# Designing a minibinder against an interleukin family protein

The target was an interleukin family protein from Boreoeutheria, a group of placental mammals. The site was a mostly helical surface where hydrophobic side chains lay alongside polar and positively charged ones.

Target sequence: MRGSGLPLCLLSAVFYLFWTPSAGLKTLHLGSCVITTNLQGIRSGFSEIRDSVQAKDEIIDVRILRKTQSLQGTKPADQCCLLHHILRLYLDRVFKNYQPPDHHIFRKVSRLANSLLTIKKDLQLCHAHMSCPCGEEAKEKYSQILSHFEELPPQAVVVKALGELDILLQWMEEAD

The starting minibinder had 75 residues: MEEERRRRRERILRQLEQYFRENLEDMERNGEDLTEEEIREEFRDMFYYYVFIMGGEDDPNLEELFEELMEKLFR

Backbone model:
């Protein structure tokens, strides 16, 4: 579209709106479920606590989130359900049980948890609109993740799982 | 349901007020020069996260509860 009948000020306003509000936003296409989130902001928020959390993880040679369960490696129809279950695990069993060492970490964890809660709510809306079906691949992969989580000591697994959050965030970055 | 919600709100007010006062003292000791509005934004994130921990996220009056807590802190 070379020639436009639009006034220059309208073109400037349209360009500004599309360019400015989308900083750091990513649209996730999880099969039929489409959500928008500030994934870059969430990753930046995790980086602020990464060293504190990962330094306390004493289980260094075992992983809960493994490559075979990645969202990108999961067929699109199962991605929403898999992500929804993983977020429930993180929010209900990791964030609810994590004890931050000081007020600065608590503030950062709070911001991070609320961002993940927003994503979970969007996935719940997809489920309510029948856009988040649970196929066998999602169930199997989540069952494996849950098994990895439950095999570890309850006192140690929370810090380990929280430290693996960058893996989940990378899976979300790659899912498209 | 109304009585459970009321008791949860009372626990939230009691526990978070003390915790937020400790946060204010810590911010002052560390020389953080934040406005009341900036502090409110920090505490809002902490408030909603704590409510999530307590299982109260479905309460329709959470913003009113948060404002009540802020009034107690900054009165």
């Amino acid at each position: 579209m070379r020639g436009s009948g639009l006034p220059l000020c309208l073109l400037s306003a349209v360009f500004y709106l599309f360019w400015t509000p989308s900083a750091g936003l990513k649209t996730l296409h999880l099969g039929s479920c489409v959500i928008t989130t500030n994934l870059q902001g969430i990753r930046s928020g995790f980086s602020e606590i990464r060293d504190s959390v990962q330094a306390k993880d004493e289980i260094i040679d075992v992983r809960i989130l493994r490559k075979t369960q990645s969202l990108q490696g999961t067929k699109p129809a199962d991605q929403c359900c898999l992500l929804h279950h993983i977020l429930r695990l993180y929010l209900d069993r990791v964030f609810k049980n994590y004890q931050p060492p000081d007020h600065h970490i608590f503030r950062k964890v709070s911001r991070l948890a609320n961002s993940l809660l927003t994503i979970k709510k969007d996935l719940q809306l997809c489920h309510a609109h029948m856009s988040c079906p649970c196929g066998e691949e999602a169930k199997e992969k989540y069952s494996q993740i849950l098994s990895h989580f439950e095999e570890l000591p309850p006192q140690a697994v929370v810090v380990k799982a929280l430290g693996e959050l960058d893996i989940l965030l990378q899976w979300m970055e790659e899912a498209d | 349901m109304e009585e459970e919600r009321r008791r949860r709100r009372e626990r939230i007010l009691r526990q978070l007020e003390q915790y937020f006062r400790e946060n204010l003292e810590d911010m002052e000791r560390n020389g953080e020069d934040l406005t009341e509005e900036e502090i409110r934004e920090e505490f809002r994130d902490m408030f909603y996260y704590y409510v999530f921990i307590m299982g109260g996220e479905d309460d329709p009056n959470l913003e009113e509860l948060f404002e009540e807590l802020m009034e107690k802190l900054f009165r």

Every structure and every effect on binding described here came from computation, and none was measured.

1. We begin with binder Tyr49 to Met, in the second helix. The tyrosine hydrogen-bonded to the backbone of target Phe95 and lay against Phe95, Phe106, Val109, Ser110 and Ala113. The variant was scored, and the predicted effect was inconsequential. Methionine still reached Phe95, Ser110 and Ala113, while binder Asp45 gained contact with Ser110. A flexible hydrophobic chain apparently filled the space adequately, but the starting design stayed.

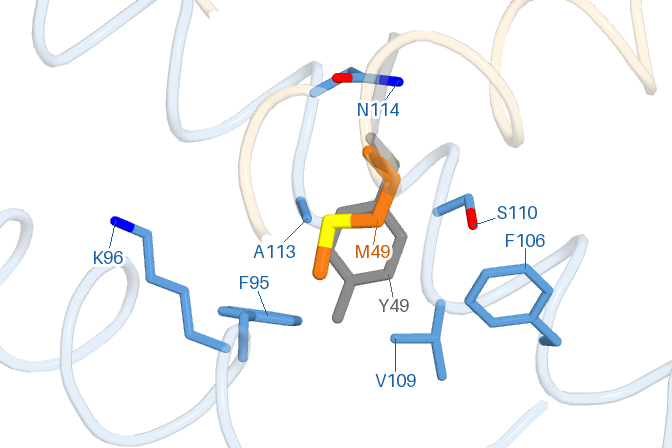
Tyr49 to Met, with the old side chain gray, the new one orange, and target residues including Phe95, Ser110 and Ala113 blue. These views use one predicted model apiece and draw its polar contacts as dashes; the text goes by what most predictions agree on, which may be fewer bonds.

2. Next came binder Ile53 to Asp, a turn along the same helix, where the isoleucine only grazed target Lys96. With this edit, the binder was predicted to grip the target worse. No reliable placement emerged, and the edit was dropped. One possibility is that a carboxylate was poorly suited to the hydrophobic surface nearby.

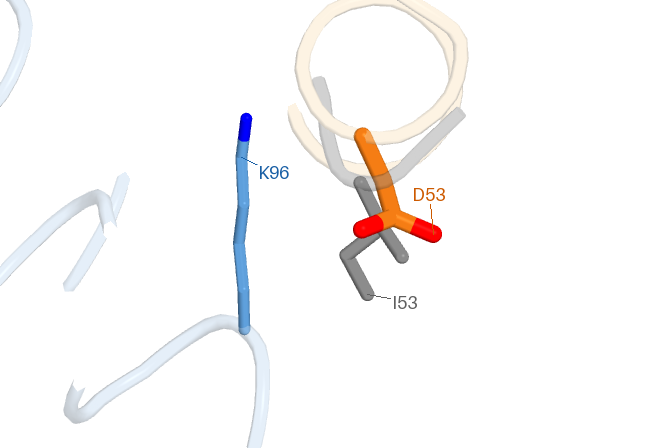
Ile53 to Asp, shown with target Lys96.

3. This round paired binder Tyr49 to Gln with Ile53 to Met. The tyrosine had covered the target patch around Phe95 and Phe106, and the isoleucine had brushed Lys96. When both were introduced, the modelled complex was far weaker. Its geometry was too uncertain to read contacts or assign blame, and neither edit was kept.

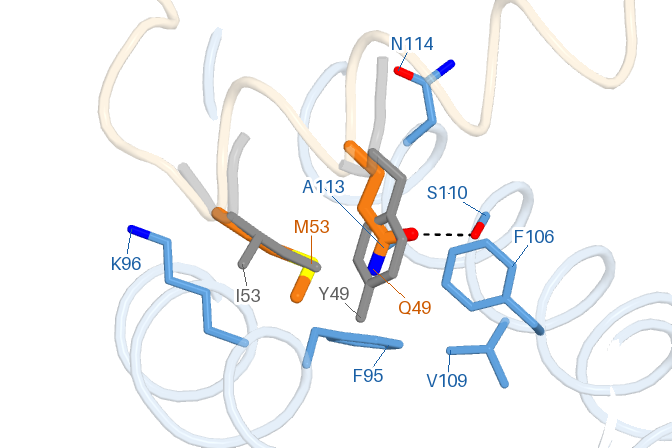
Tyr49 to Gln and Ile53 to Met, with target Phe95, Lys96 and Phe106.

4. Binder Gly55 to Gln changed a loop residue that had no lasting contact with the target. Once scored, the variant was predicted to be highly beneficial, and it became the best design so far. Glutamine made no lasting contact either, but binder Ile53 now met target Phe95 and Ala113, and binder Asp45 met Ser110. Binder Phe52 left target Leu91 and Lys96. Replacing a flexible glycine may have restrained the loop and reseated the adjoining helix.

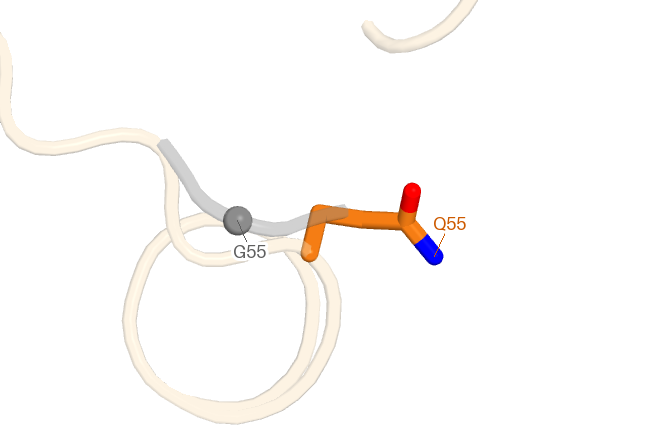
Gly55 to Gln, with the old binder laid onto the new pose and no target residue near enough to draw.

5. Binder Ile53 to Val shortened the side chain now resting on target Phe95 and Ala113. With valine, the binder was expected to hold the target less well, so isoleucine stayed. Valine reached only Phe95, and binder Glu42 lost its salt bridge to target Arg107. The missing carbon probably loosened packing in this particular design.

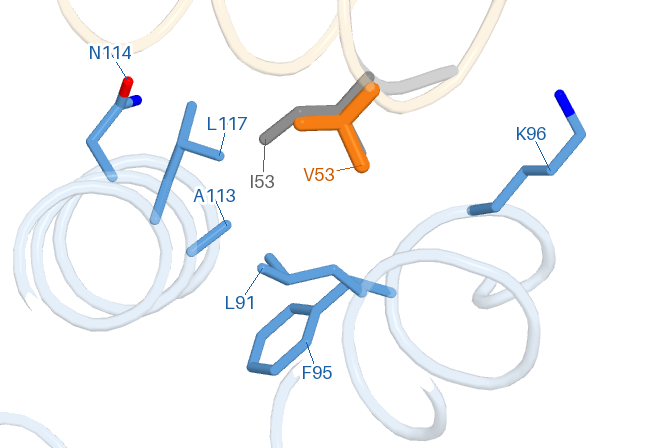
Ile53 to Val, among target Leu91, Phe95, Lys96 and Ala113.

6. Binder Asn23 to Gln, in the first helix, came with Tyr49 to Leu. The asparagine touched target His103 and hydrogen-bonded to Arg107, while the tyrosine occupied the Phe95 patch. When these edits were made, the computed complex was about as tight as before, and neither was retained. Gln23 kept only His103, and Leu49 touched Phe106, Val109 and Ser110. Binder Met27 and Glu32 let go of Arg107, and binder Ile53 traded target Ala113 for Lys96. The contacts did not explain why these losses cost so little.

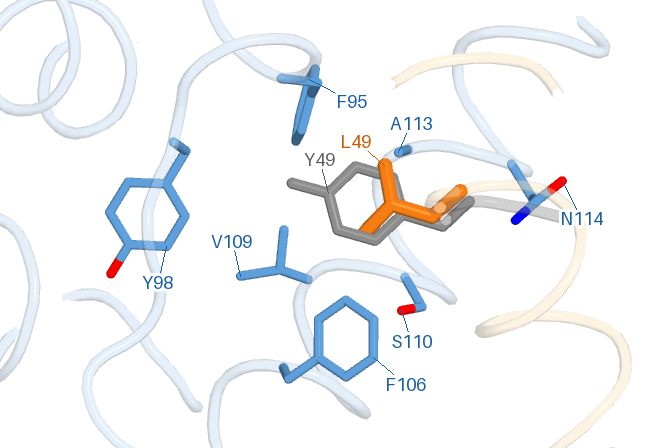
Tyr49 to Leu, facing target Phe95, Phe106, Val109 and Ser110.

7. The next pair was binder Glu32 to Met, in the loop between the first two helices, and Tyr49 to Phe. The glutamate formed a salt bridge with target Arg107, and the tyrosine bonded to the Phe95 backbone. Scoring predicted a strongly detrimental effect, and both were discarded. Met32 found no stable partner, while Phe49 kept the ring's packing without the hydrogen bond. Binder Met27, Asp45 and Ile53 also lost contacts. Removing polar links at both ends of the site may have been responsible.

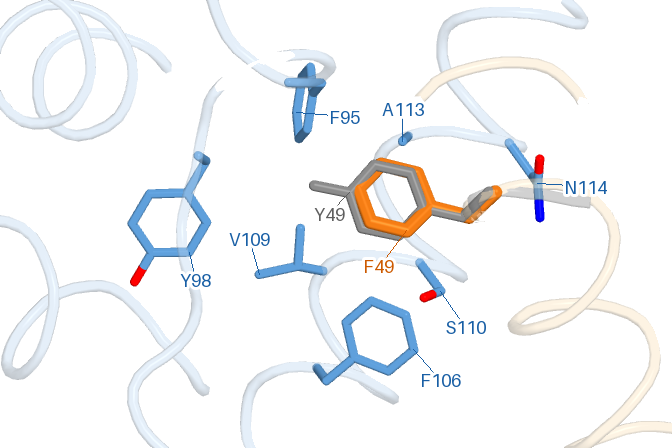
Tyr49 to Phe, with target Phe95, Phe106 and Ala113.

8. Binder Tyr49 to Phe was then combined with Tyr50 to Arg. Both tyrosines leaned on target Phe106, with Tyr49 also bonding to Phe95. With these edits, the predicted grip was far worse, and the tyrosines stayed. Phe49 again packed without the bond, and Arg50 scarcely reached Phe106. Binder Ile53 left Phe95, and binder Met54 lost a backbone hydrogen bond to target Lys96. Arginine may have been unwelcome near a positive surface, though its share was not isolated.

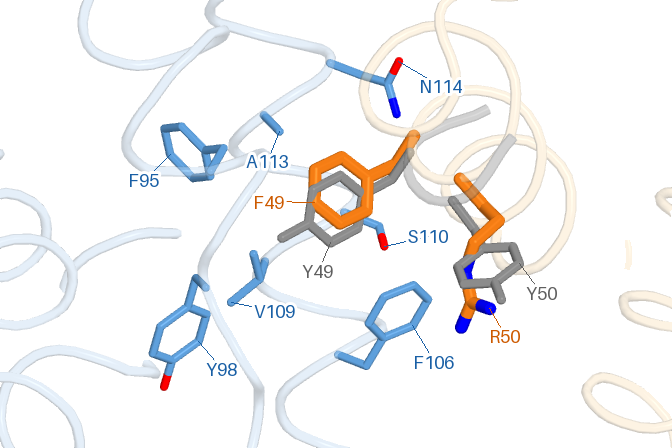
Tyr49 to Phe and Tyr50 to Arg, near target Phe95, Tyr98 and Phe106.

9. Binder Phe52 to Tyr added a hydroxyl to a second-helix ring lying against target Leu117. When it was introduced, the predicted strength of the complex was essentially unchanged, so the edit was set aside. Tyrosine made the same contact, suggesting that the hydroxyl had little to do.

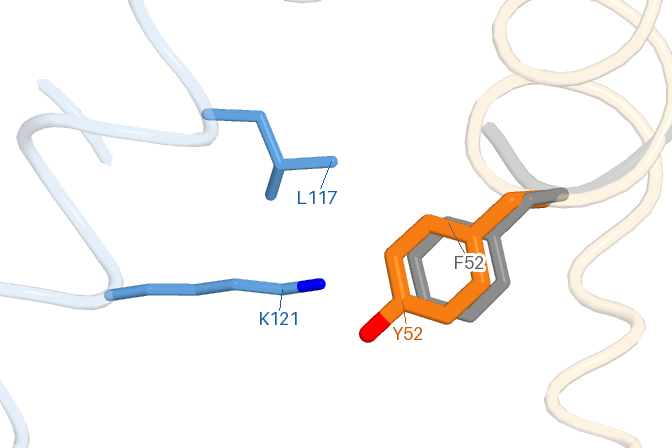
Phe52 to Tyr, beside target Leu117 and Lys121.

10. Binder Met54 to Lys changed the end of the second helix, where methionine made a backbone hydrogen bond to target Lys96. The variant was scored as beneficial to predicted binding and became the best design so far. Lysine kept that bond, added hydrogen bonds to the backbone of target Lys96 and Tyr98, and touched Phe106. Binder Glu42 also settled against target Arg107. The likely advantage was a long side chain that could bring an amino group to exposed carbonyl oxygens.

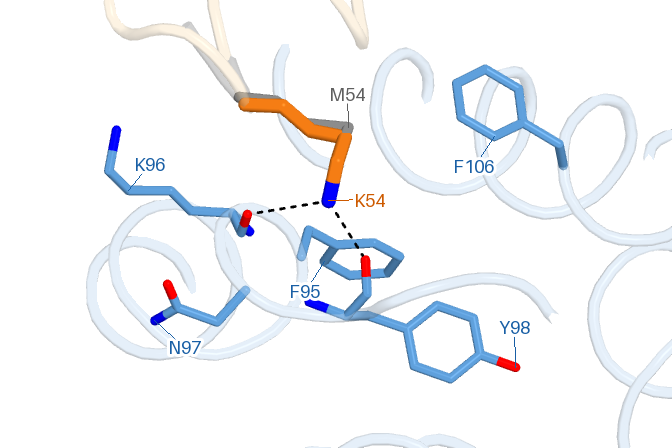
Met54 to Lys, with target Lys96, Tyr98 and Phe106.

11. Binder Tyr49 to Phe was now tried alone, removing the hydroxyl from the residue bonded to target Phe95. With this edit, the modelled binder gripped worse, and tyrosine was retained. The ring's packing survived, but the bond vanished, as did binder Lys54's backbone bond to target Lys96. Binder Asp45 gained a salt bridge to target Arg111. Since methionine and leucine had been tolerated earlier without the hydroxyl, it may matter chiefly when a rigid ring fills this space.

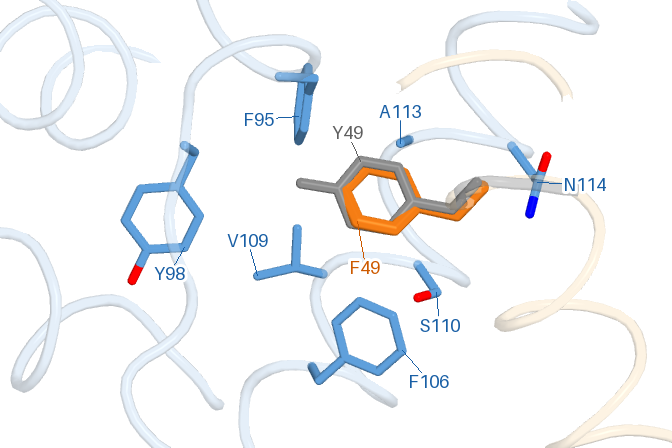
Tyr49 to Phe, against target Phe95, Val109 and Ser110.

12. Binder Glu22 to Ile altered a first-helix residue that only skimmed target His103. When isoleucine went in, the computed complex was weaker, and the edit was dropped. Yet Ile22 packed against His103, and binder Tyr50 gained contact with target Phe106. Perhaps losing a negative charge near a positive surface outweighed the extra packing.

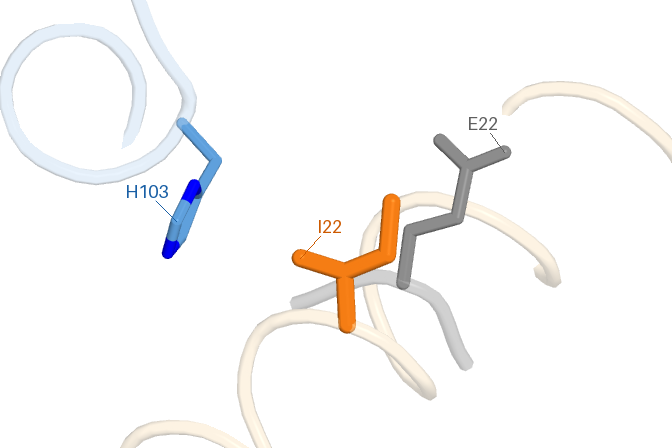
Glu22 to Ile, next to target His103.

13. This round joined binder Phe43 to Leu with Ile53 to Val, both in the second helix. Phe43 had no persistent target contact, while Ile53 touched Phe95, Lys96 and Ala113. Scoring predicted a benefit, making this the best design so far. Leu43 stayed off the target, and Val53 exchanged Ala113 for Leu91. Binder Glu22 gained contact with target His103, and binder Asn23 and Asp26 with Arg107, the latter through a salt bridge, although binder Tyr19, Glu42 and Asp45 lost contacts. Valine alone had hurt earlier, so Leu43 or the intervening Lys54 edit may have changed how the helices sat.

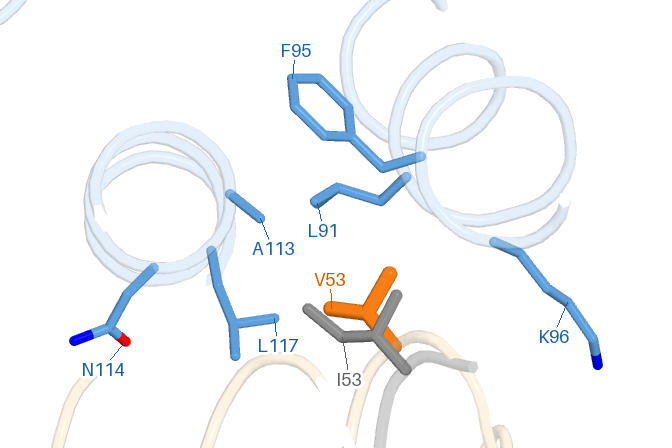
Ile53 to Val, with target Leu91, Phe95 and Lys96.

14. Binder Tyr48 to Gly removed a second-helix ring that rested on target Asn114. With glycine, the expected grip was poorer, so tyrosine stayed. Gly48 hardly reached Asn114, and binder Asp45's hydrogen bond to that residue gave way to a backbone one. Lost packing and a less stable helix were both plausible causes.

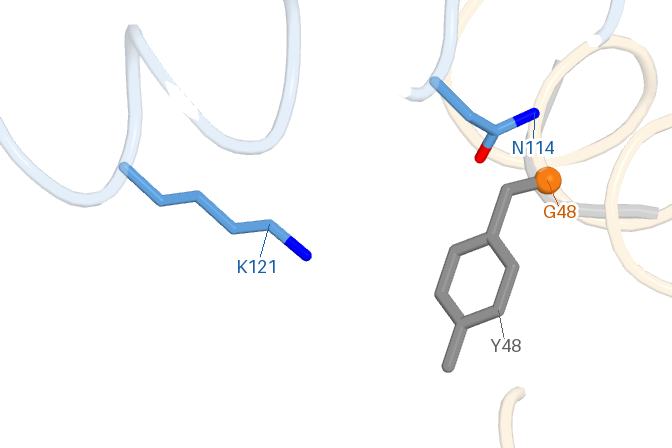
Tyr48 to Gly, near target Asn114 and Lys121.

15. Binder Asp26 to His, in the first helix, came with Glu32 to Gly. Both acids formed salt bridges with target Arg107, and Asp26 also touched His103. When the pair was introduced, the predicted complex was far weaker, and both were rejected. His26 kept only His103, Gly32 had no steady partner, and binder Asn23 stopped packing against Arg107, among other shifts. Stripping negative charge from around that arginine was the likely cause, though neither edit was tested alone.

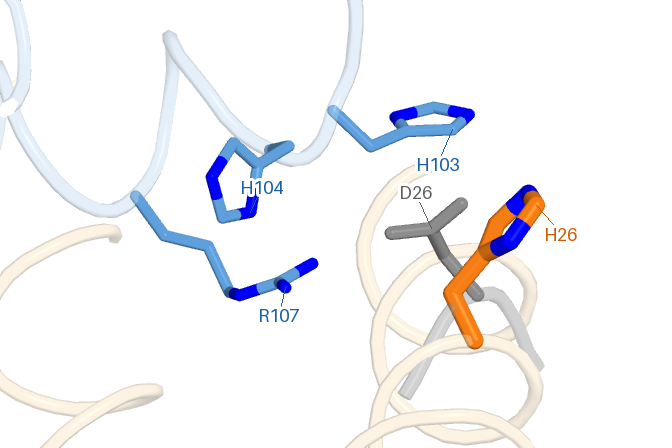
Asp26 to His, with target His103, His104 and Arg107.

16. Binder Met46 to Ile, in the second helix, was paired with Phe52 to Tyr. The methionine lay against target Phe106 and Arg107, while Phe52 by now only brushed Leu117. The variant was scored, the prediction was favorable, and both edits were kept. Ile46 touched only Phe106, and Tyr52 remained at the fringe of Leu117. Tyrosine's earlier neutrality hinted at a role for isoleucine, but that was in a different design, and the contacts did not explain the gain.

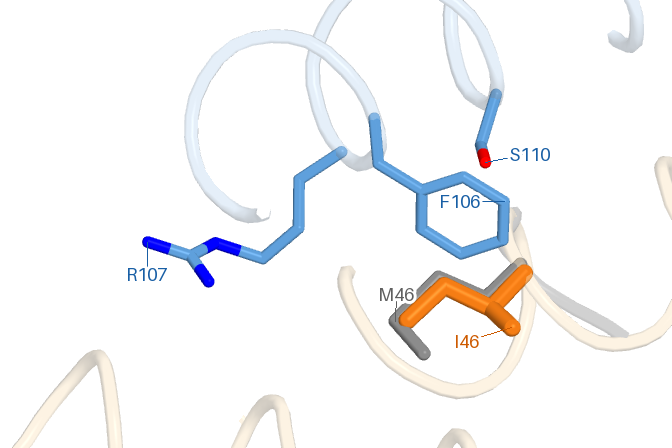
Met46 to Ile, beside target Phe106, Arg107 and Ser110.

The design from round 16 was the best overall, with a confidently modelled interface and far better predicted binding than the start. It carried Phe43 to Leu, Met46 to Ile, Phe52 to Tyr, Ile53 to Val, Met54 to Lys and Gly55 to Gln.

Final sequence: MEEERRRRRERILRQLEQYFRENLEDMERNGEDLTEEEIREELRDIFYYYVYVKQGEDDPNLEELFEELMEKLFR

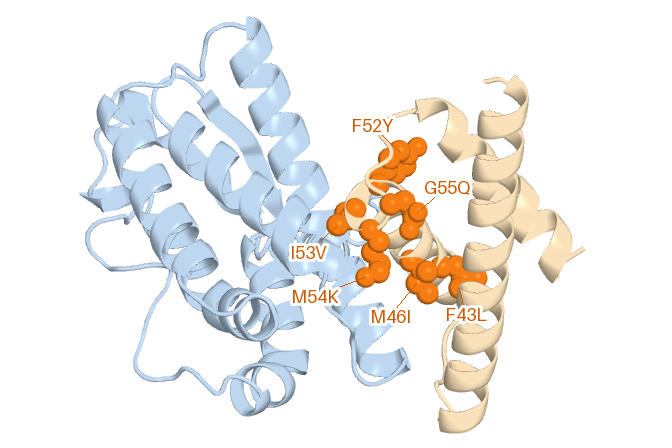
The whole final complex, with the target pale blue, the binder pale orange, and side chains that differ from the start as orange spheres.

So what did this target want? The predictions favored acidic partners for its arginines: binder Asp26 and Glu32 for target Arg107, and binder Glu42 and Asp45 for Arg111. Binder Glu22 and Asn23 added hydrogen bonds to target His103 and Arg107. Across the hydrophobic patch, they favored binder Tyr49, packing broadly and bonding to the Phe95 backbone, flanked by Ile46 on target Phe106 and Val53 on Leu91 and Phe95. Those two branched residues were favored only in combination with other edits. At the edges, the predictions preferred binder Tyr48 against target Asn114, Lys54 reaching the target backbone, and glutamine over glycine at binder position 55.

They argued against removing the binder's acids around target Arg107, and against isoleucine at binder position 22, glycine at 48, phenylalanine at 49 and aspartate at 53.